Biochemist: The target is a Zf-RVT domain-containing protein from Cephalotus follicularis, possibly just one domain of it: MRIPKHAFILWLALCRAHKTMDKLVAVGVLQSDLCAFHCGERESLEHLFFQCPFSAFIWKEVLGKCNISRPGLLWWEDVQWMTRHTKGNNFPASLRKLALAAAVYHIWLERKRRCFKNSFLPPQEIVREVGFDVAGKLANSKGIQNSERHNSLCVNWGIP

The starting design is a 64-residue minibinder: SEEKRRRLREFLFTPEARSFENFVRFLRSLGVEMSEEDIRFYFENKPEALSGPEGLEFFVDDIL

A model of the two together, with the target as the first chain:
């Protein structure tokens, strides 16, 4: 189960292909690698996912909606943790896979929006957008109808 | 089709692929029915996709 645009952006992050500010400064395209979320730190892939206070808040909220009580880890640690804890095609595993991809996608979109479109959303709205996309995808999948075991997850995501 | 994938890969590295209008026109010539909004999404993320072979194949797979 996947949302194509989200899966594409997540794949780019796994391949470390996102053109983050540190890379753009290194090749001379930009003069400043300061984070677009104005945290005062430099933007690297690891900062963007999920060490920046902006993205850390979003990721912690999304993890909480998945009933995962922890802060964000370093990028590769978070990916490894999620991989170990999202095995199979059951509802909790599908939810966690969708949530990671949606978070990466919407954080990247907001970063680009702040860089190129002079328009921005607060982090709470990014969490809402993650929620809408994930809930919408799961609402069209089989297995959600028998949600008694998954009631807290369905409540967290607004899935009937 | 493997022929459409080959043609798309070749097109992506031409100067014509730097224009959104040409990008849309080329995809339509391959029979791609994707909405213009979705085509724009892939166009805007093309530089990242073209930085390596894995992103390129994912990009081509999603479009075709």
């Amino acid at each position: 189960m996947r949302i194509p645009k989200h899966a594409f952006i997540l794949w780019l992050a796994l391949c470390r292909a996102h053109k983050t500010m540190d890379k753009l400064v290194a090749v001379g395209v930009l003069q400043s690698d300061l984070c677009a979320f104005h945290c005062g730190e430099r933007e690297s892939l690891e900062h963007l996912f999920f060490q920046c206070p902006f993205s850390a808040f979003i990721w912690k909220e999304v993890l909480g909606k998945c009933n995962i009580s922890r802060p964000g880890l370093l990028w590769w640690e978070d990916v490894q943790w999620m991989t170990r804890h999202t095995k199979g095609n059951n509802f909790p595993a599908s939810l966690r896979k969708l949530a990671l991809a949606a978070a990466v996608y919407h954080i990247w979109l907001e970063r680009k929006r702040r860089c190129f479109k002079n328009s921005f959303l607060p982090p709470q709205e990014i969490v809402r957008e993650v929620g809408f996309d994930v809930a919408g995808k799961l609402a069209n999948s089989k297995g959600i109808q028998n949600s008694e075991r998954h009631n807290s997850l369905c409540v967290n995501w607004g899935i009937p | 089709s493997e022929e459409k994938r080959r043609r798309l890969r070749e097109f992506l590295f031409t100067p014509e692929a730097r224009s959104f209008e040409n990008f849309v026109r080329f995809l339509r010539s391959l029979g791609v029915e994707m909405s213009e909004e979705d085509i724009r999404f892939y166009f805007e993320n093309k530089p990242e996709a073209l930085s390596g072979p894995e992103g390129l194949e994912f990009f081509v797979d999603d479009i075709l």

Where do they meet?

Structural biologist: Binder helices 3 and 4 lie against a mostly helical site, where the target's F8, I9, W11, Y105 and W108 offer hydrophobic surface and its R2, K5, K19 and K112 offer positive charge. Every structure, gain and loss discussed here is a computational estimate, not a measurement.

Biochemist: Call the best design at each point the parent sequence. Does E44W + G55I + F58K + D62V compromise its recognition of the target?

Structural biologist: Yes, predicted recognition is compromised. In the parent sequence, F58 rests on target A7, F8 and W11, D62 pairs with target R2, E44 makes a backbone hydrogen bond to target K112, and G55 grazes the surface. The variant cannot be placed reliably. Lysine would suit that hydrophobic patch poorly, but no single edit can be blamed.

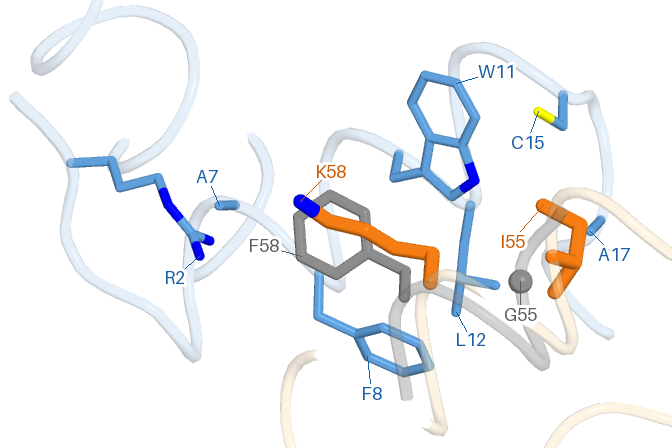
G55I and F58K near target A7, F8 and W11, with old side chains gray, new ones orange and target residues blue. Here and below, any dashes link polar atoms that lie close in one sampled model; the text goes by what most predictions agree on, which may be fewer bonds.

Biochemist: Is N45W + E54F an improvement over the parent sequence?

Structural biologist: No, it's a predicted step backward. Binder N45 sits against target F8 and I9 and hydrogen-bonds to W108, while binder E54 lies on target W11. No dependable pose emerges afterward. Tryptophan may be too bulky for the asparagine's space, though the edits aren't separated.

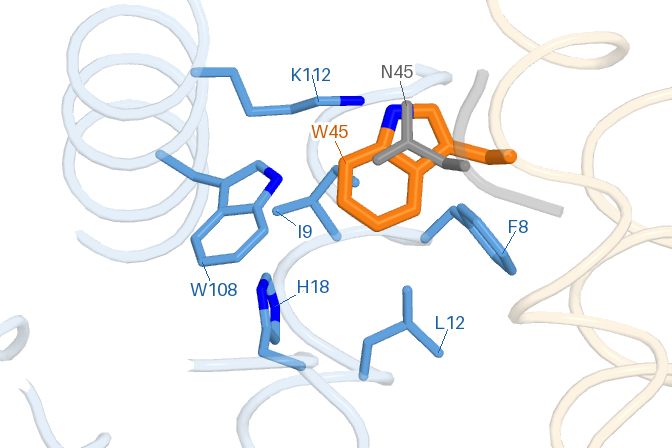
N45W among target F8, I9 and W108.

Biochemist: Is N45L + A49V + E54D + F58I predicted to bind more strongly?

Structural biologist: No, it's predicted to bind far more weakly. Binder N45, A49 and F58 all touch target F8, and binder E54 touches target W11. The new contacts are uncertain, but leucine cannot form a side-chain hydrogen bond with target W108, and reshaping so much around F8 could spoil the fit.

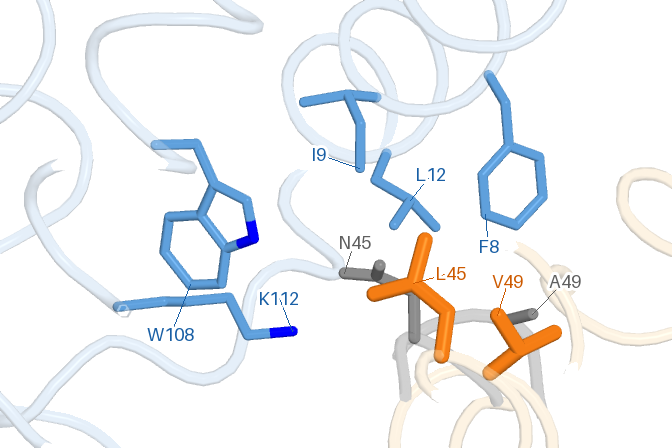
N45L and A49V beside target F8, I9 and W108.

Biochemist: Is D38W + S51E favourable or unfavourable for binding?

Structural biologist: Strongly unfavourable, as modelled. Binder D38 forms a salt bridge with target K5, while S51 only brushes target A17 and K19. The variant has no trustworthy placement. Losing the acid opposite K5 is a plausible cause, although S51E may contribute.

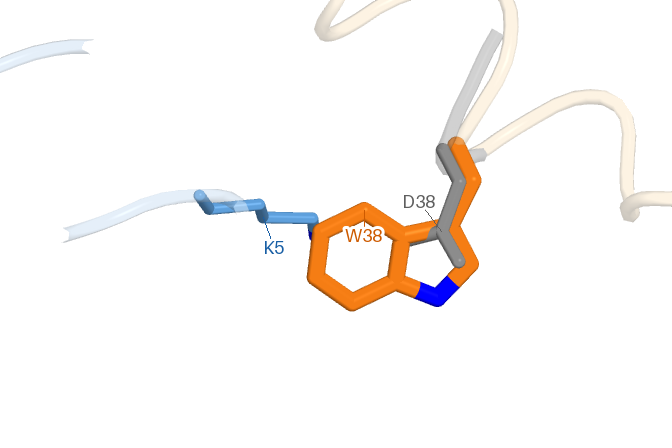
D38W beside target K5, with the variant laid onto the earlier design's pose.

Biochemist: Does E48I compromise recognition?

Structural biologist: Yes, computed recognition suffers. Binder E48 nestles against target A17, H18, K19 and W108 and forms a salt bridge with K112. The variant's pose is unclear, but a shorter, branched, uncharged side chain probably cannot do both jobs.

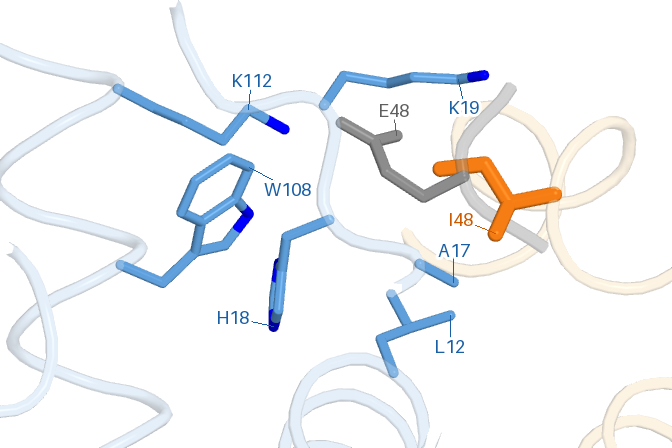
E48I among target A17, H18, K19, W108 and K112.

Biochemist: Is S51V an improvement over the parent sequence?

Structural biologist: No, the prediction is a step backward. Serine hardly reaches target A17 and K19, and valine yields no reliable complex, so the contacts explain little. Perhaps this spot beside the target's loop prefers a polar side chain.

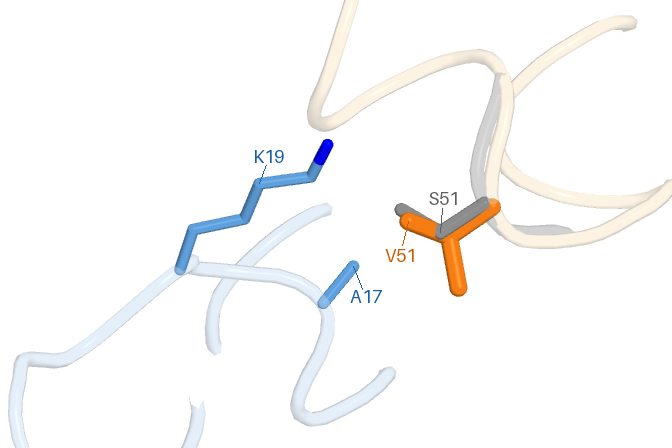
S51V near target A17 and K19.

Biochemist: Is Y42F expected to bind more strongly?

Structural biologist: No, it's expected to bind far more weakly. Binder Y42 leans on target F8, which phenylalanine ought to manage too, yet the variant finds no convincing pose. The contacts don't explain why the hydroxyl matters so much.

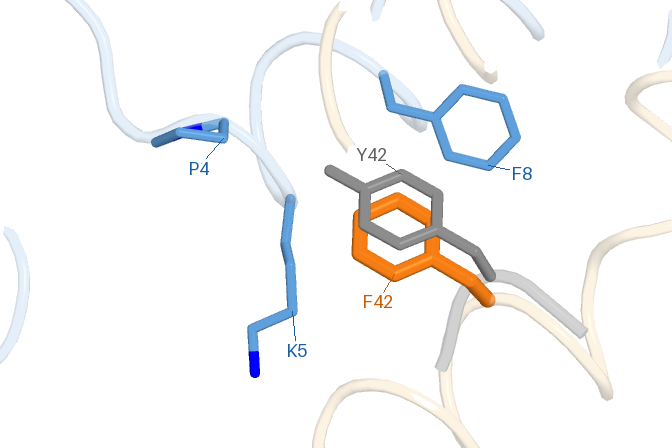
Y42F near target P4, K5 and F8.

Biochemist: Would you call D38E favourable or unfavourable?

Structural biologist: Very unfavourable in the prediction. Aspartate both lies against target K5 and pairs with its charge, whereas with glutamate the binder's position becomes uncertain. The charge is unchanged, so I infer that side-chain length matters here.

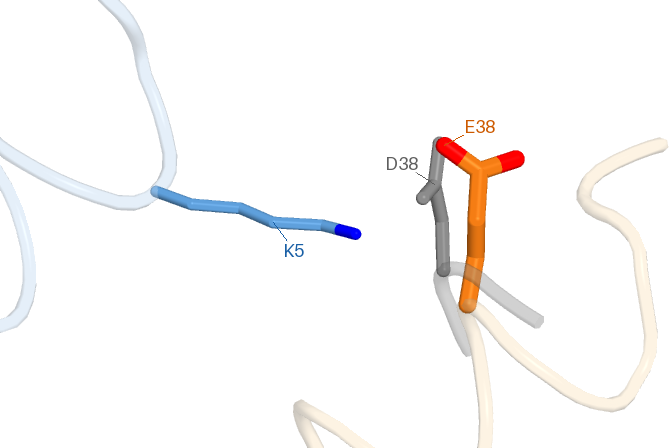
D38E beside target K5.

Biochemist: Does D62E compromise recognition?

Structural biologist: No, predicted recognition improves, and D62E joins the parent sequence. Both acids form a salt bridge with target R2. The extra methylene may let the carboxylate meet the arginine more comfortably, although the same substitution is costly at binder position 38.

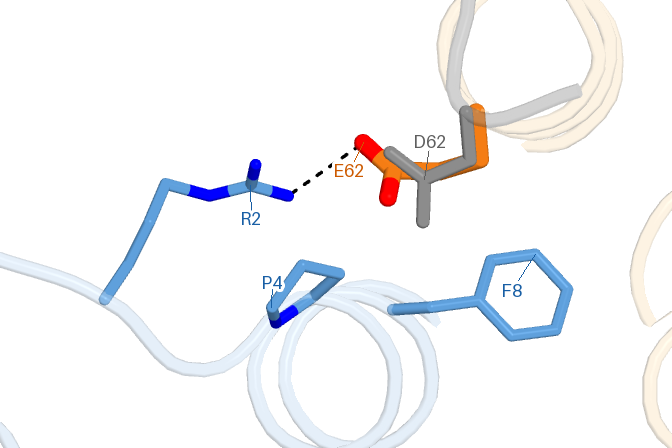
D62E near target R2, P4 and F8.

Biochemist: Is D38E + P47V + E48D + E62L an improvement on that parent sequence?

Structural biologist: No, it's a large predicted step backward, with no credible pose. Leucine cannot keep the salt bridge to target R2, and E48D shortens a side chain that spans the target's loop and W108. Binder P47 only skims target K19 beforehand. D38E is already damaging alone, so this trial says little about the others.

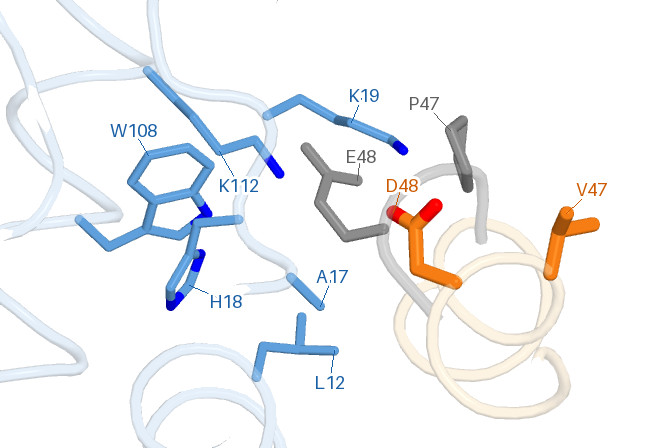
E48D and P47V near target A17, H18, K19 and W108.

Biochemist: Is E54R predicted to bind more strongly?

Structural biologist: No, modelled binding is weaker. Glutamate lies against target W11 and makes a backbone hydrogen bond to it. Arginine keeps the packing but loses the bond, which suggests a small backbone shift in this setting.

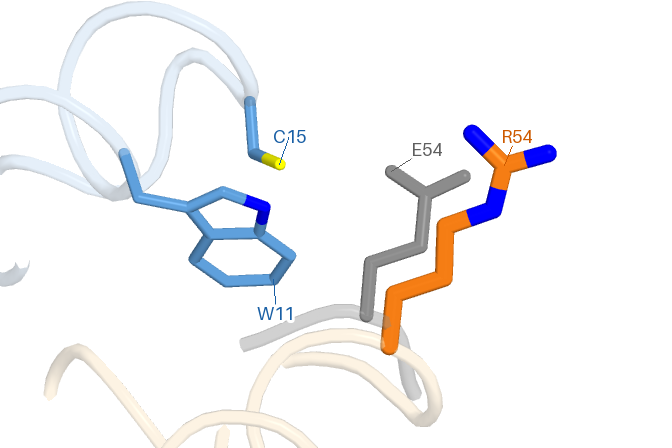
E54R beside target W11 and C15.

Biochemist: Is F41D + G55L favourable or unfavourable?

Structural biologist: Unfavourable, by the prediction. Binder F41 covers target K5, F8, I9 and Y105, whereas aspartate keeps only Y105, adding a hydrogen bond to it. L55 reaches target C15, where glycine merely grazes W11 and L12. Elsewhere, binder Y42 gains contacts with target K5 and binder E44 a salt bridge with target K112, but E48 leaves target A17 and E54 loses its bond to target W11. The gains apparently don't repay the losses, including the ring's hydrophobic packing.

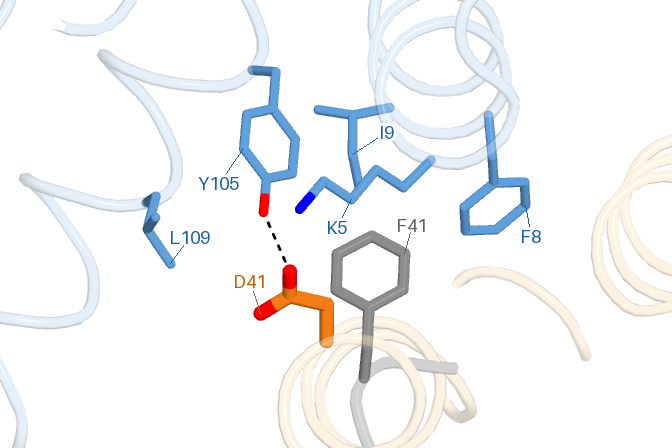
F41D among target K5, F8, I9 and Y105.

Biochemist: Does P47A + S51Q + E54R + F58A compromise recognition?

Structural biologist: No, computed recognition improves, and all four edits enter the parent sequence. A47 and Q51 settle against target K19, which their predecessors scarcely reach, and Q51 hydrogen-bonds to the backbone of target A17. R54 lies on target W11 and C15, this time retaining the backbone bond to W11. A58 still touches target F8 and W11 despite its size. Since E54R alone is unfavourable, its companions seem either to accommodate it or to outweigh it.

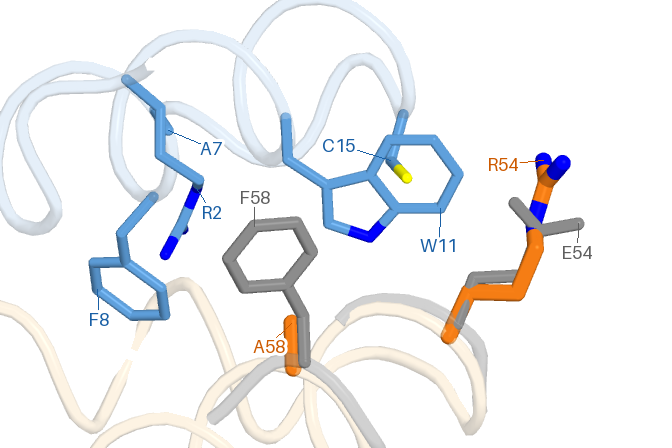
F58A and E54R near target F8, W11 and C15.

Biochemist: Is E21G + K46L an improvement over the parent sequence?

Structural biologist: Yes, a predicted improvement, and both edits are carried forward. Neither position 21 in binder helix 2 nor position 46 in helix 3 touches the target consistently, before or after. Binder Q51 does gain packing against target A17. The effect may be indirect, through the binder's shape, but the contacts don't establish that.

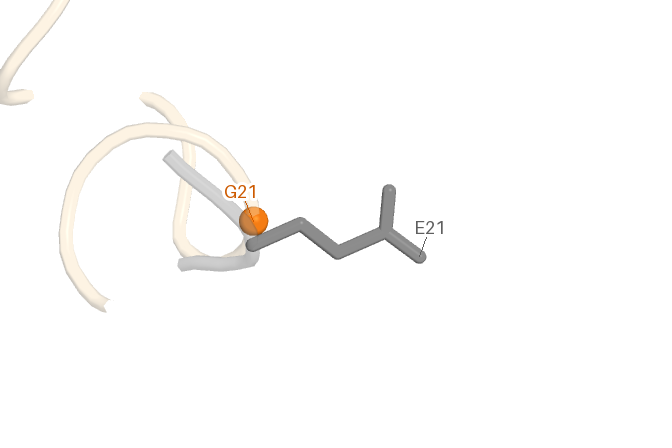
E21G, with no target residue close enough to be drawn.

Biochemist: Is Q51E + A58P predicted to bind more strongly?

Structural biologist: No, predicted binding is much weaker. E51 gains a salt bridge with target K19 but gives up the hydrogen bond to A17, and P58 keeps target W11 but loses F8. Binder E48 and E62 pick up target L12 and P4, respectively, while N45 leaves target I9, A47 leaves target K19, and R54 loses its bond to target W11. Proline may distort helix 4, and glutamate lacks glutamine's hydrogen-bond donor, so either could be responsible.

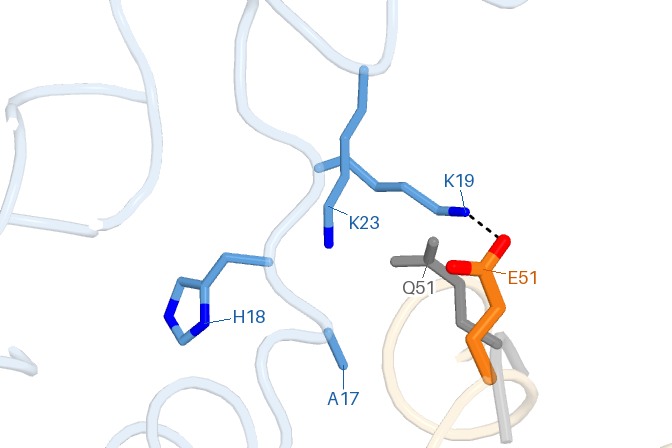
Q51E near target A17, H18, K19 and K23.

Biochemist: Is Q51L + A58L favourable or unfavourable?

Structural biologist: Strongly unfavourable, as computed, and the complex is left poorly defined. Leucine cannot reproduce Q51's hydrogen bond to target A17. L58 might fit badly against target F8 and W11, but size alone is a doubtful explanation, since phenylalanine fits there in the starting design.

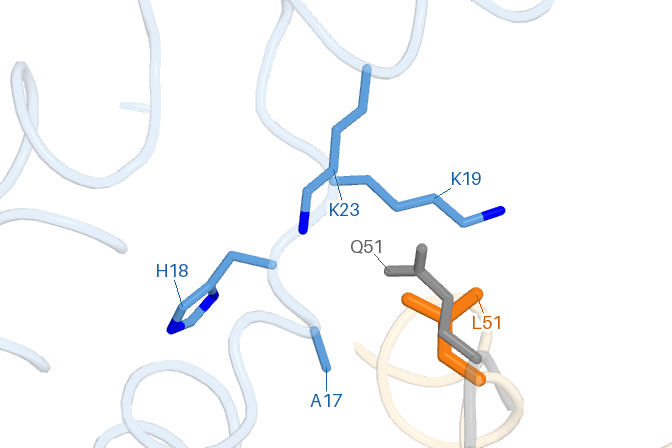
Q51L near target A17, H18, K19 and K23.

Biochemist: Which design comes out best overall?

Structural biologist: The one carrying E21G + K46L + P47A + S51Q + E54R + F58A + D62E. It is predicted to be far better than the start, with a confidently modelled interface: SEEKRRRLREFLFTPEARSFGNFVRFLRSLGVEMSEEDIRFYFENLAEALQGPRGLEAFVDEIL

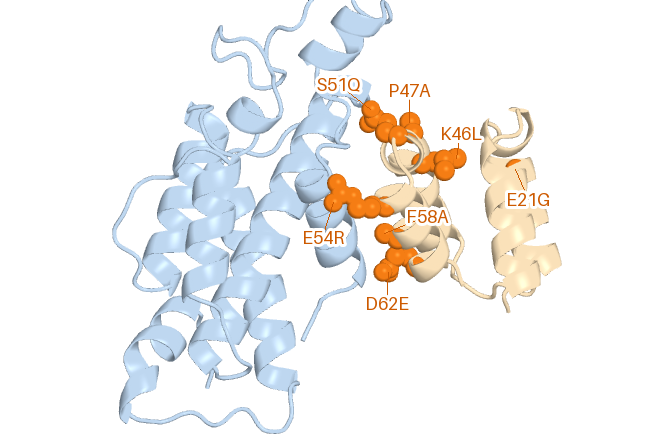
The whole final complex, with the target pale blue, the binder pale orange and side chains that differ from the start as orange spheres.

Biochemist: So what does this target want from a binder?

Structural biologist: The predictions favour an aromatic centre, with binder F41, Y42 and F59 around target F8, and N45 hydrogen-bonding to target W108. Around it they favour acids of particular lengths: aspartate at 38 for target K5, and glutamates at 48 and 62 for target K112 and R2. Binder A47 and Q51 along the target's loop, with R54 and A58 over target W11, are favoured as a set, and G21 and L46 as a pair without direct contacts.

They disfavour lengthening binder D38, removing the hydroxyl of Y42, putting branched hydrophobic residues at 48 or 51, and introducing R54 alone. Less certainly, because those edits come in combinations, they also argue against an acid at 41, hydrophobic replacements at 45 or 62, and proline at 58.